The target is a cupin from Pseudoalteromonas.

Target sequence: MGSVQHATFKGLAITPLYKDDFEDVSLLHFKAGANMQISASGGAELLVLEGDVSEQSDVLVKHSWLRLPINSELNITAGKHGAKVWLKLGHLTDVNKQIERVQNA

Starting nanobody, numbered sequentially along the chain: QVQLQESGGGLVQAGGSLRLSCAGSGRTSSIDVLAWFRQAPGKEREFVSSIVIRLQIKVYRDSVKGRFTIARDNAANAVYLQMNSLKPEDTAVYYCAAEDWRLGKEYWGQGTQVTVSS

Predicted structure:
């Protein structure tokens, strides 16, 4: 799987980076003002690489890190210049499955 | 070959709610994005909301965020749009759409009419 960027119907481009049974990692590029909600049922980790995003009253600038537990909801809006974000999902879903993977490796 | 069929449209007073449904059939396993668009008479079709299936990312047009909610049934090839606090400017034909990134194909439903009276 190459690092192919996919434009969606609106304001968001996605470049998948890595995926297995335990985690899913992508780069997200937001056009200015794009709103995105992420359902972090398996947890989420987000790093702002360029631009900024806002969550409620908080502004997350370049190099800000956000970590969310299982069953969290994230609602972000890209700033006036858009944003580039590294996003990891799912890594907290199944601790027992991760233990089994390590034992069988 | 993906076929999309919308339902749930109708007439509602301002401030009311409607829930639109979109059922997909055919080769739906390769669909990456499901979305809702709308078109009012004499206007260009505009984006309303989408869900990126693999990542469960939901995207909303600014004018509907907080009022509309997109959701997908994980067991079915279906997507819903819950529309609350409806305004007369939400009056339009609502279209379900799907995007297959690998084939570069877009698929569209026939549309369902939503009319919000003041």
């Amino acid at each position: 799987m190459g690092s192919v960027q996919h434009a969606t119907f609106k304001g968001l481009a996605i470049t998948p980076l890595y995926k297995d049974d335990f985690e899913d990692v992508s780069l997200l590029h937001f056009k200015a003002g794009a709103n995105m909600q992420i359902s972090a049922s398996g947890g989420a980790e987000l790093l702002v690489l360029e631009g900024d995003v806002s969550e409620q009253s908080d502004v997350l600038v370049k190099h800000s890190w956000l970590r969310l537990p299982i069953n969290s909801e994230l609602n972000i809006t890209a700033g006036k210049h858009g944003a580039k974000v590294w996003l990891k999902l799912g890594h907290l879903t199944d601790v027992n499955k991760q233990i089994e993977r390590v034992q069988n490796a | 070959q993906v076929q999309l069929q919308e339902s749930g449209g109708g007439l509602v007073q301002a401030g009311g709610s409607l829930r639109l449904s979109c059922a997909g059939s055919g080769r739906t396993s390769s669909i990456d994005v499901l979305a809702w668009f709308r078109q009012a008479p004499g206007k260009e079709r505009e984006f309303v909301s989408s869900i990126v299936i693999r990542l469960q990312i939901k995207v909303y047009r600014d004018s509907v965020k907080g009022r509309f909610t997109i959701a997908r049934d994980n067991a079915a090839n279906a997507v819903y749009l819950q529309m609350n606090s409806l305004k007369p400017e939400d009056t339009a034909v609502y279209y379900c759409a799907a995007e297959d990134w690998r084939l570069g194909k877009e698929y569209w439903g026939q549309g369902t009419q939503v009319t919000v009276s003041s």

All structures and binding effects described here are predicted by computation, and none has been measured in a laboratory.

The first design, V33L+K58W, comes out behind the starting sequence in the prediction. In the starting complex, the binder's V33 in CDR1 rests against target F9, while K58 in CDR2 lies along target Q37 and forms a backbone-to-backbone hydrogen bond with it. Both edits add bulk, but the variant cannot be placed reliably, so the cause is unclear.

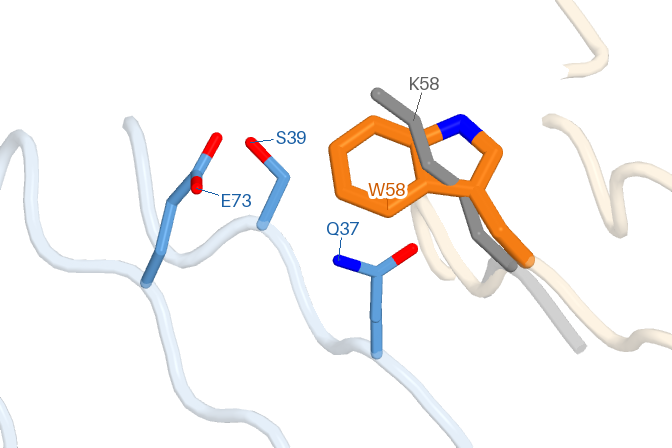
K58W near target Q37, S39 and E73, with the old side chain in gray, the new one in orange and target residues in blue. The close-ups each come from a single predicted structure, whose polar contacts are dashed; a bond that most other predictions lack is treated as absent in the text.

With L55F+A98G, predicted affinity is lower. The binder's L55 in CDR2 sits against the hydrophobic target residues I14 and L89, and A98 in CDR3 only grazes target F9. Phenylalanine needs more room and glycine loosens the backbone, but without a dependable model neither can be blamed.

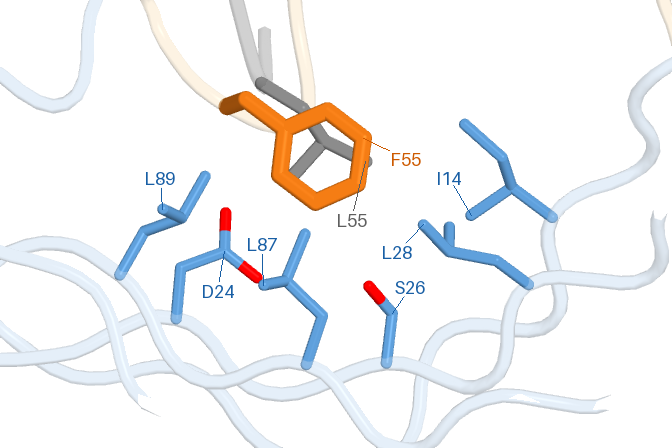
L55F among target I14, S26, L28 and L89.

A35Y+E99K is computed to be unfavorable. The binder's A35 in CDR1 and E99 in CDR3 both touch target F9, so this design adds a large ring and reverses a charge around the same phenylalanine. Either could disturb its seat, though the new binding geometry is uncertain.

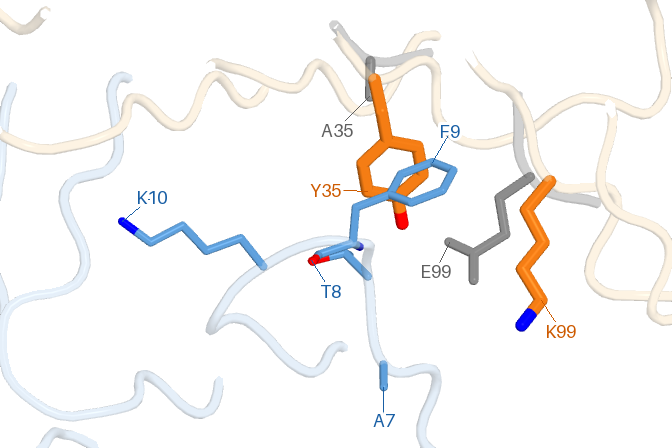
A35Y+E99K, laid onto the earlier design's pose, near target T8, F9 and K10.

V33E+K58L comes out far ahead in the prediction. Like valine, E33 touches target F9, but it also reaches T8 and hydrogen-bonds to the F9 backbone, which plausibly helps anchor this target loop. L58 keeps both the contact and the backbone bond with target Q37.

Elsewhere, binder I57 gains contact with target L12, V59 meets target K10 and D62 bonds to target N35, while binder K65 lets go of N35 and T77. The two edits share the credit, and both carry forward in the parent sequence, the best design so far.

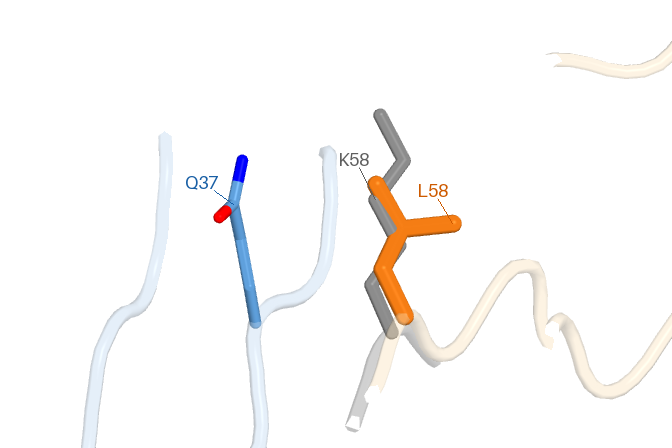
K58L beside target Q37.

Predicted affinity is higher with Q56G+W101N. In CDR3, W101 lies against target H6, and the smaller N101 keeps that contact while adding a hydrogen bond to the backbone of target Q5. A small amide may suit this loop's polar backbone. In CDR2, position 56 only brushes the target before and after.

Binder R54 also moves away from the like charge of target K19, and I57 loses contact with target L28. Both edits join the parent sequence, with their separate effects unknown.

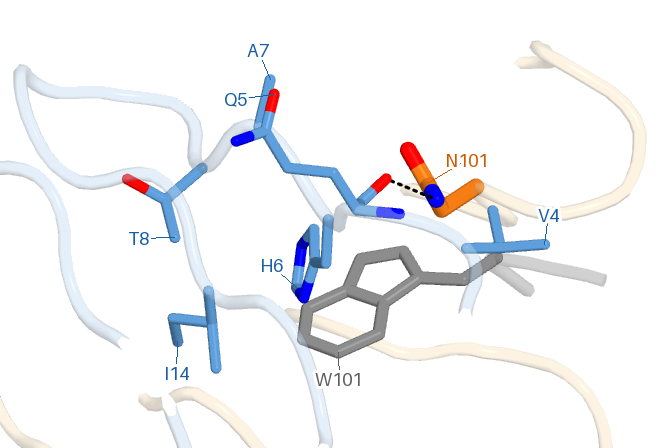
W101N near target Q5, H6 and I14.

A35Y+V52L ranks far lower, and the binder shifts on the target. Y35 touches target K10 in place of F9, and L52 in CDR2 nearly loses the contact valine makes with target I14. Binder E33 gives up its hold on T8 and F9, including the hydrogen bond. The larger side chains probably do not fit the original arrangement.

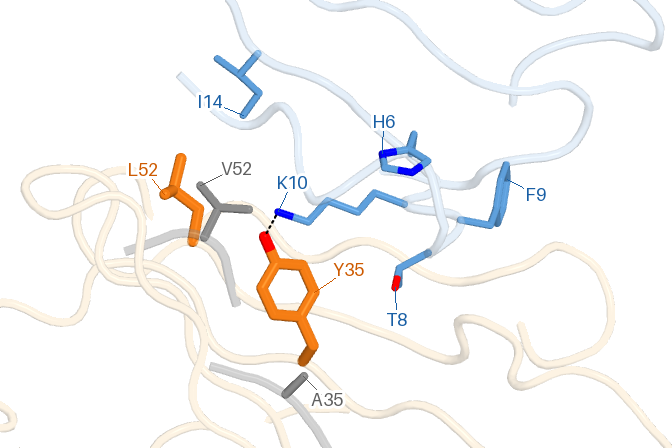
A35Y+V52L near target F9, K10 and I14.

E33D+L58M is computed to be strongly unfavorable. In the parent sequence, E33 now bonds to target H6 as well as the F9 backbone, whereas D33 only skims H6 and A7. Binder N101 also loses its bond to target Q5. Since M58 preserves the Q37 interactions, the likelier cause is aspartate, which has the same charge as glutamate but is one carbon shorter.

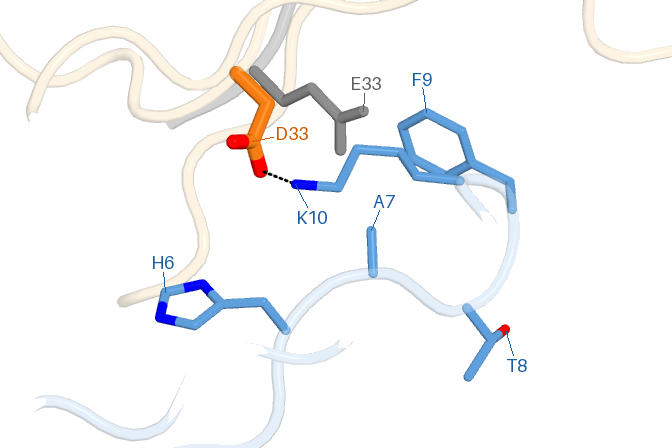
E33D beside target H6, A7, T8 and F9.

A97T+N101E falls far behind in the prediction. Threonine puts a branched side chain where A97 in CDR3 meets target F9, and glutamate replaces the amide that bonds to target Q5. Crowding or the loss of that bond could matter, but no trustworthy complex emerges to show which.

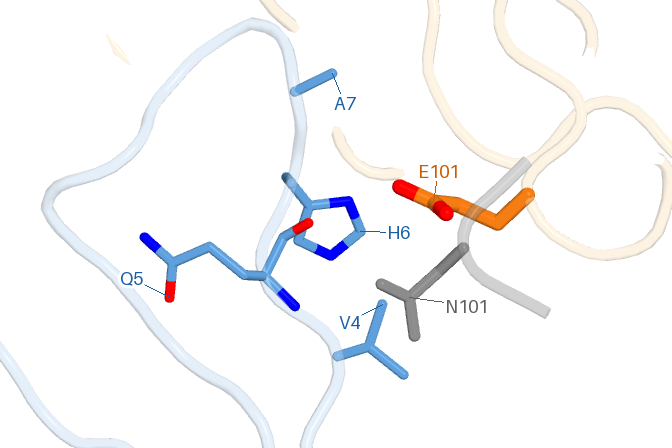
N101E near target Q5, H6 and A7.

Predicted affinity is much lower for E99Y+N101G. Y99 touches target H6 and F9 but lacks the hydrogen bond that E99 makes to H6. G101 has no lasting contact with the target, so the bond to Q5 goes too. Aromatic contact apparently does not make up for losing these polar links.

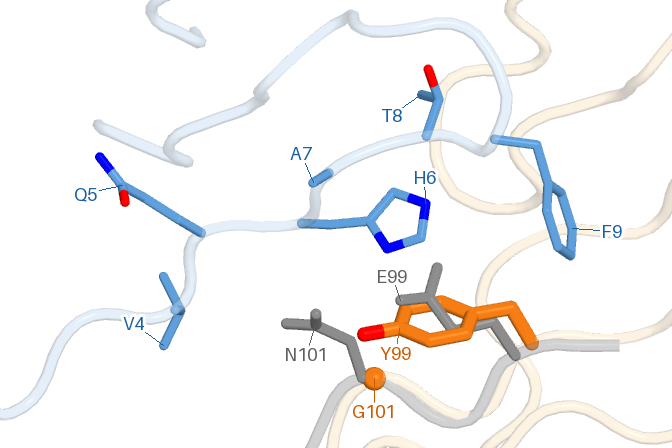
E99Y+N101G near target Q5, H6 and F9.

L55P+N101E ranks much lower. P55 keeps contact with target L89 but trades I14 for I38, and E101 bonds to target H6 instead of the Q5 backbone. Binder R54 loses its bond to target S26 and nears the positive K19, while binder A97 leaves F9. Proline may distort CDR2, and glutamate, unlike asparagine, cannot donate a hydrogen bond to a backbone carbonyl when charged.

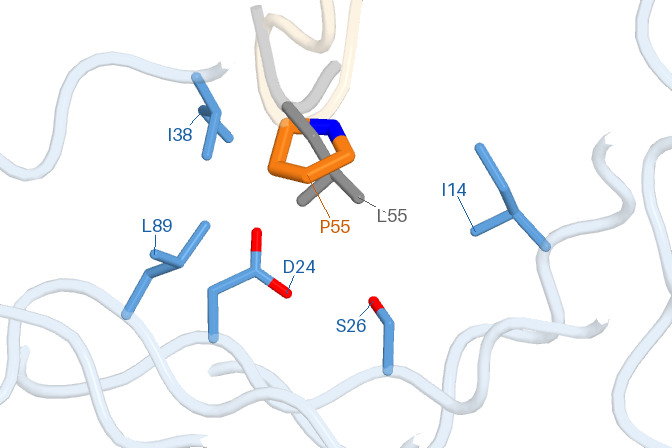
L55P among target I14, I38 and L89.

L55V+L58I comes out far behind in the prediction. Both edits keep CDR2 hydrophobic but move the side-chain branch closer to the backbone. Valine may be too short to span target I14 and L89 as leucine does, although the modelled complex is too uncertain to confirm this.

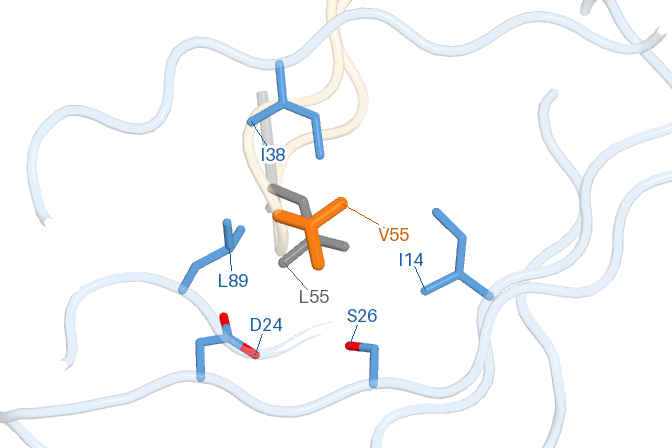
L55V near target I14, I38 and L89.

For L55Y+L58F, predicted affinity drops far below that of the parent sequence. Y55 keeps target I14 but leaves L89 for D24 and S26, the partners of binder R54. That arginine loses its bond to S26 and approaches target K19, suggesting that the ring intrudes on its site. F58 retains the interactions with target Q37.

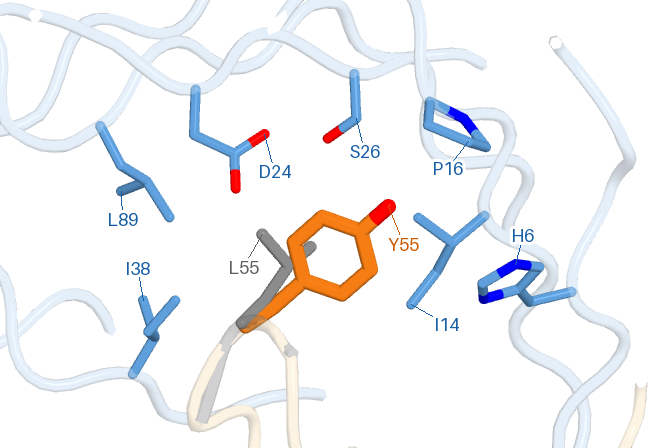
L55Y near target I14, D24, S26 and L89.

R54S+L55W is computed to be highly unfavorable. In the parent sequence, R54 lies against target P16, forms a salt bridge with D24 and hydrogen-bonds to S26. Serine keeps none of these. W55 takes over a bond to S26 and touches H6, I14 and P16, but it leaves L89 and has no charge to pair with D24, which probably contributes to the loss.

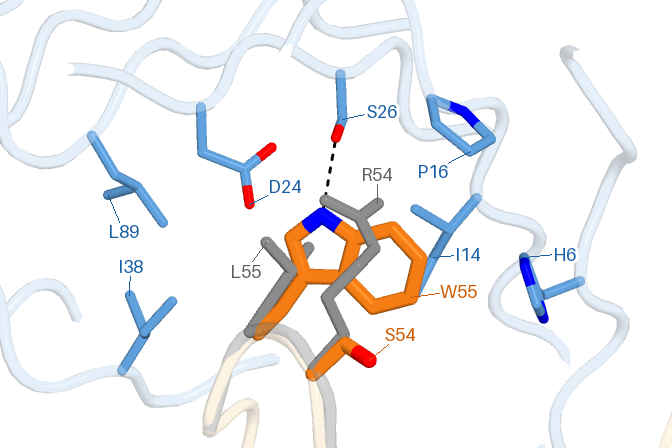
R54S+L55W near target I14, P16, D24 and S26.

V59I ranks higher. Valine at this CDR2 position touches target K10, whereas isoleucine settles against target T8 and L12. The extra carbon probably gives a better hydrophobic fit between them. Because the edit comes alone, the gain belongs to it, and I59 enters the parent sequence.

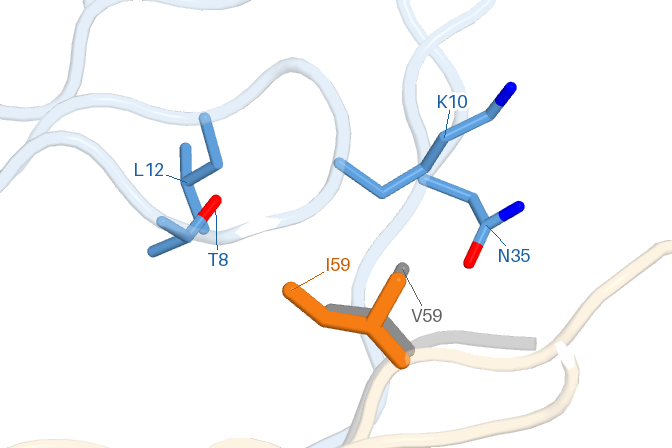
V59I among target T8, K10 and L12.

V52L+E99F lands far behind in the prediction, with the binder displaced. L52 keeps target H6 but loses I14, and F99 exchanges the H6 bond and F9 contact for contacts with A7 and T8. Binder E33 slips from H6 and F9 to the backbone of A7 and T8. Its new hydrogen bonds apparently cannot make up for the lost grip around F9.

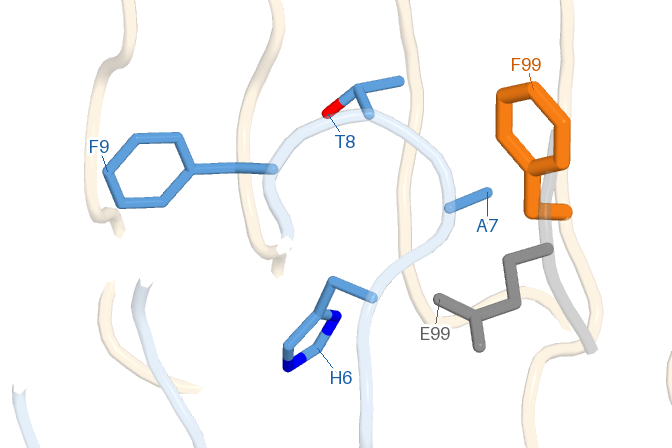
E99F near target H6, A7, T8 and F9.

L58T leaves predicted affinity about unchanged. Threonine keeps the backbone pairing with target Q37 and replaces leucine's packing with another hydrogen bond to that backbone. Nearby contacts shuffle, with binder L55 touching target I14 and I57 leaving L12. Position 58 thus seems not to require a hydrophobic side chain, but the parent sequence keeps leucine.

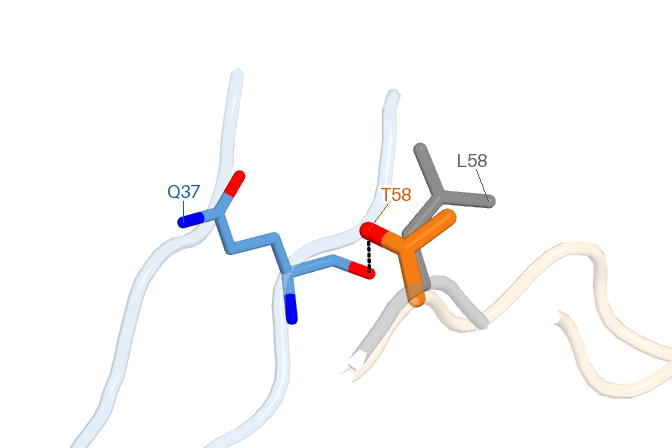
L58T beside target Q37.

I59N+E106V ranks far lower. N59 gives up target T8 and L12 to touch K10 and bond to the N35 backbone, while binder Y60 loses its own bond to N35. In CDR3, V106 touches target F9 as glutamate does, though binder A97 no longer reaches it. Losing isoleucine's hydrophobic fit is a plausible cause, but valine may contribute.

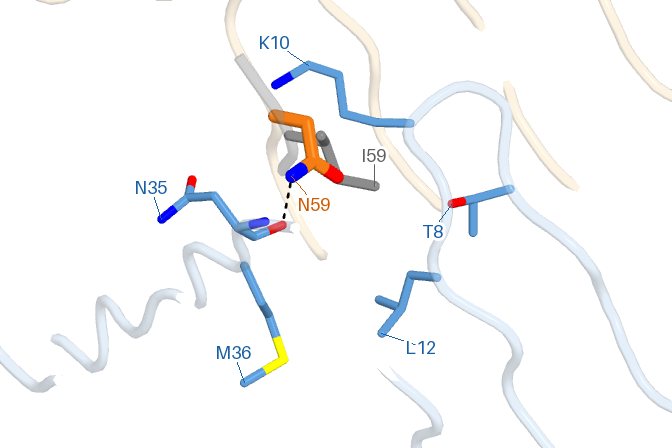
I59N near target T8, K10, L12 and N35.

L58Y+E106Y is computed to be unfavorable. Y58 preserves the interactions with target Q37, Y106 still touches target F9, and binder L55 gains contact with I14. These contacts do not explain the decline.

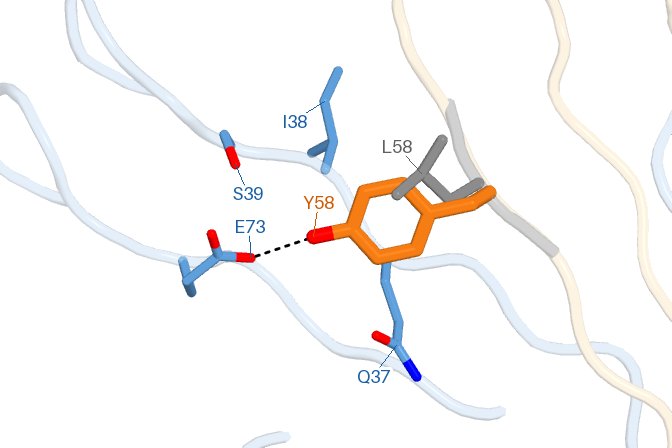
L58Y near target Q37, I38 and S39.

L58Q+E106D comes out about level in the prediction. Q58 keeps the contact and backbone bond with target Q37, and D106 stays against F9, although binder I57 loses target L12. This fits the idea that the link at position 58 relies mainly on the backbone. Neither edit is carried forward.

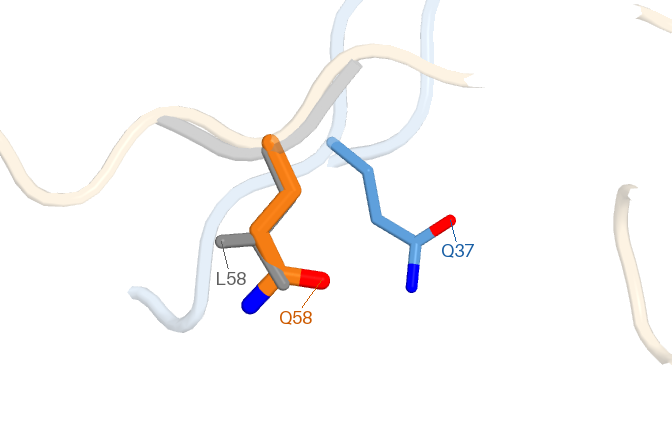
L58Q beside target Q37.

The best design overall is V33E+Q56G+K58L+V59I+W101N, which ranks far above the starting nanobody and has a confidently modelled interface.

Final sequence: QVQLQESGGGLVQAGGSLRLSCAGSGRTSSIDELAWFRQAPGKEREFVSSIVIRLGILIYRDSVKGRFTIARDNAANAVYLQMNSLKPEDTAVYYCAAEDNRLGKEYWGQGTQVTVSS

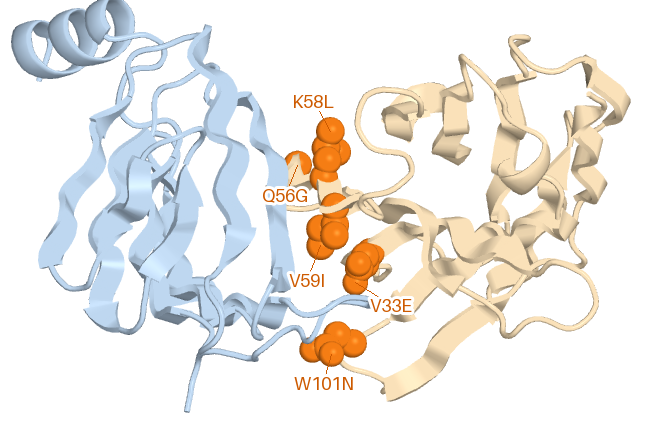
The final complex, with the target in pale blue, the binder in pale orange and the side chains that differ from the start as orange spheres.

The predictions favor a binder that encloses target F9 and hydrogen-bonds to the loop around it. The small A35 and A97 surround the ring together with E33, E99, E106 and framework residues F37 and F47. The polar links come from E33, long enough to reach both target H6 and the F9 backbone, from E99 to H6, and from N101 to the Q5 backbone.

In CDR2, the predictions favor a positive R54 for target D24 and S26, and medium-sized aliphatic residues on the hydrophobic surface: V52 against I14, I57 against L12, M36 and I38, and I59 against T8 and L12. Position 58 pairs with the target backbone at Q37 and accepts leucine, threonine or glutamine, while binder Y60 adds a bond to N35. Leucine remains the preferred choice at 55, although it is not among the final model's main contacts.

The predictions disfavor enlarging binder positions 35, 52 or 97, shortening E33, making position 59 polar, and replacing R54, L55, E99 or N101 with the alternatives tried. Each of these warnings comes from paired edits, so it is less certain for any one residue than for the pair.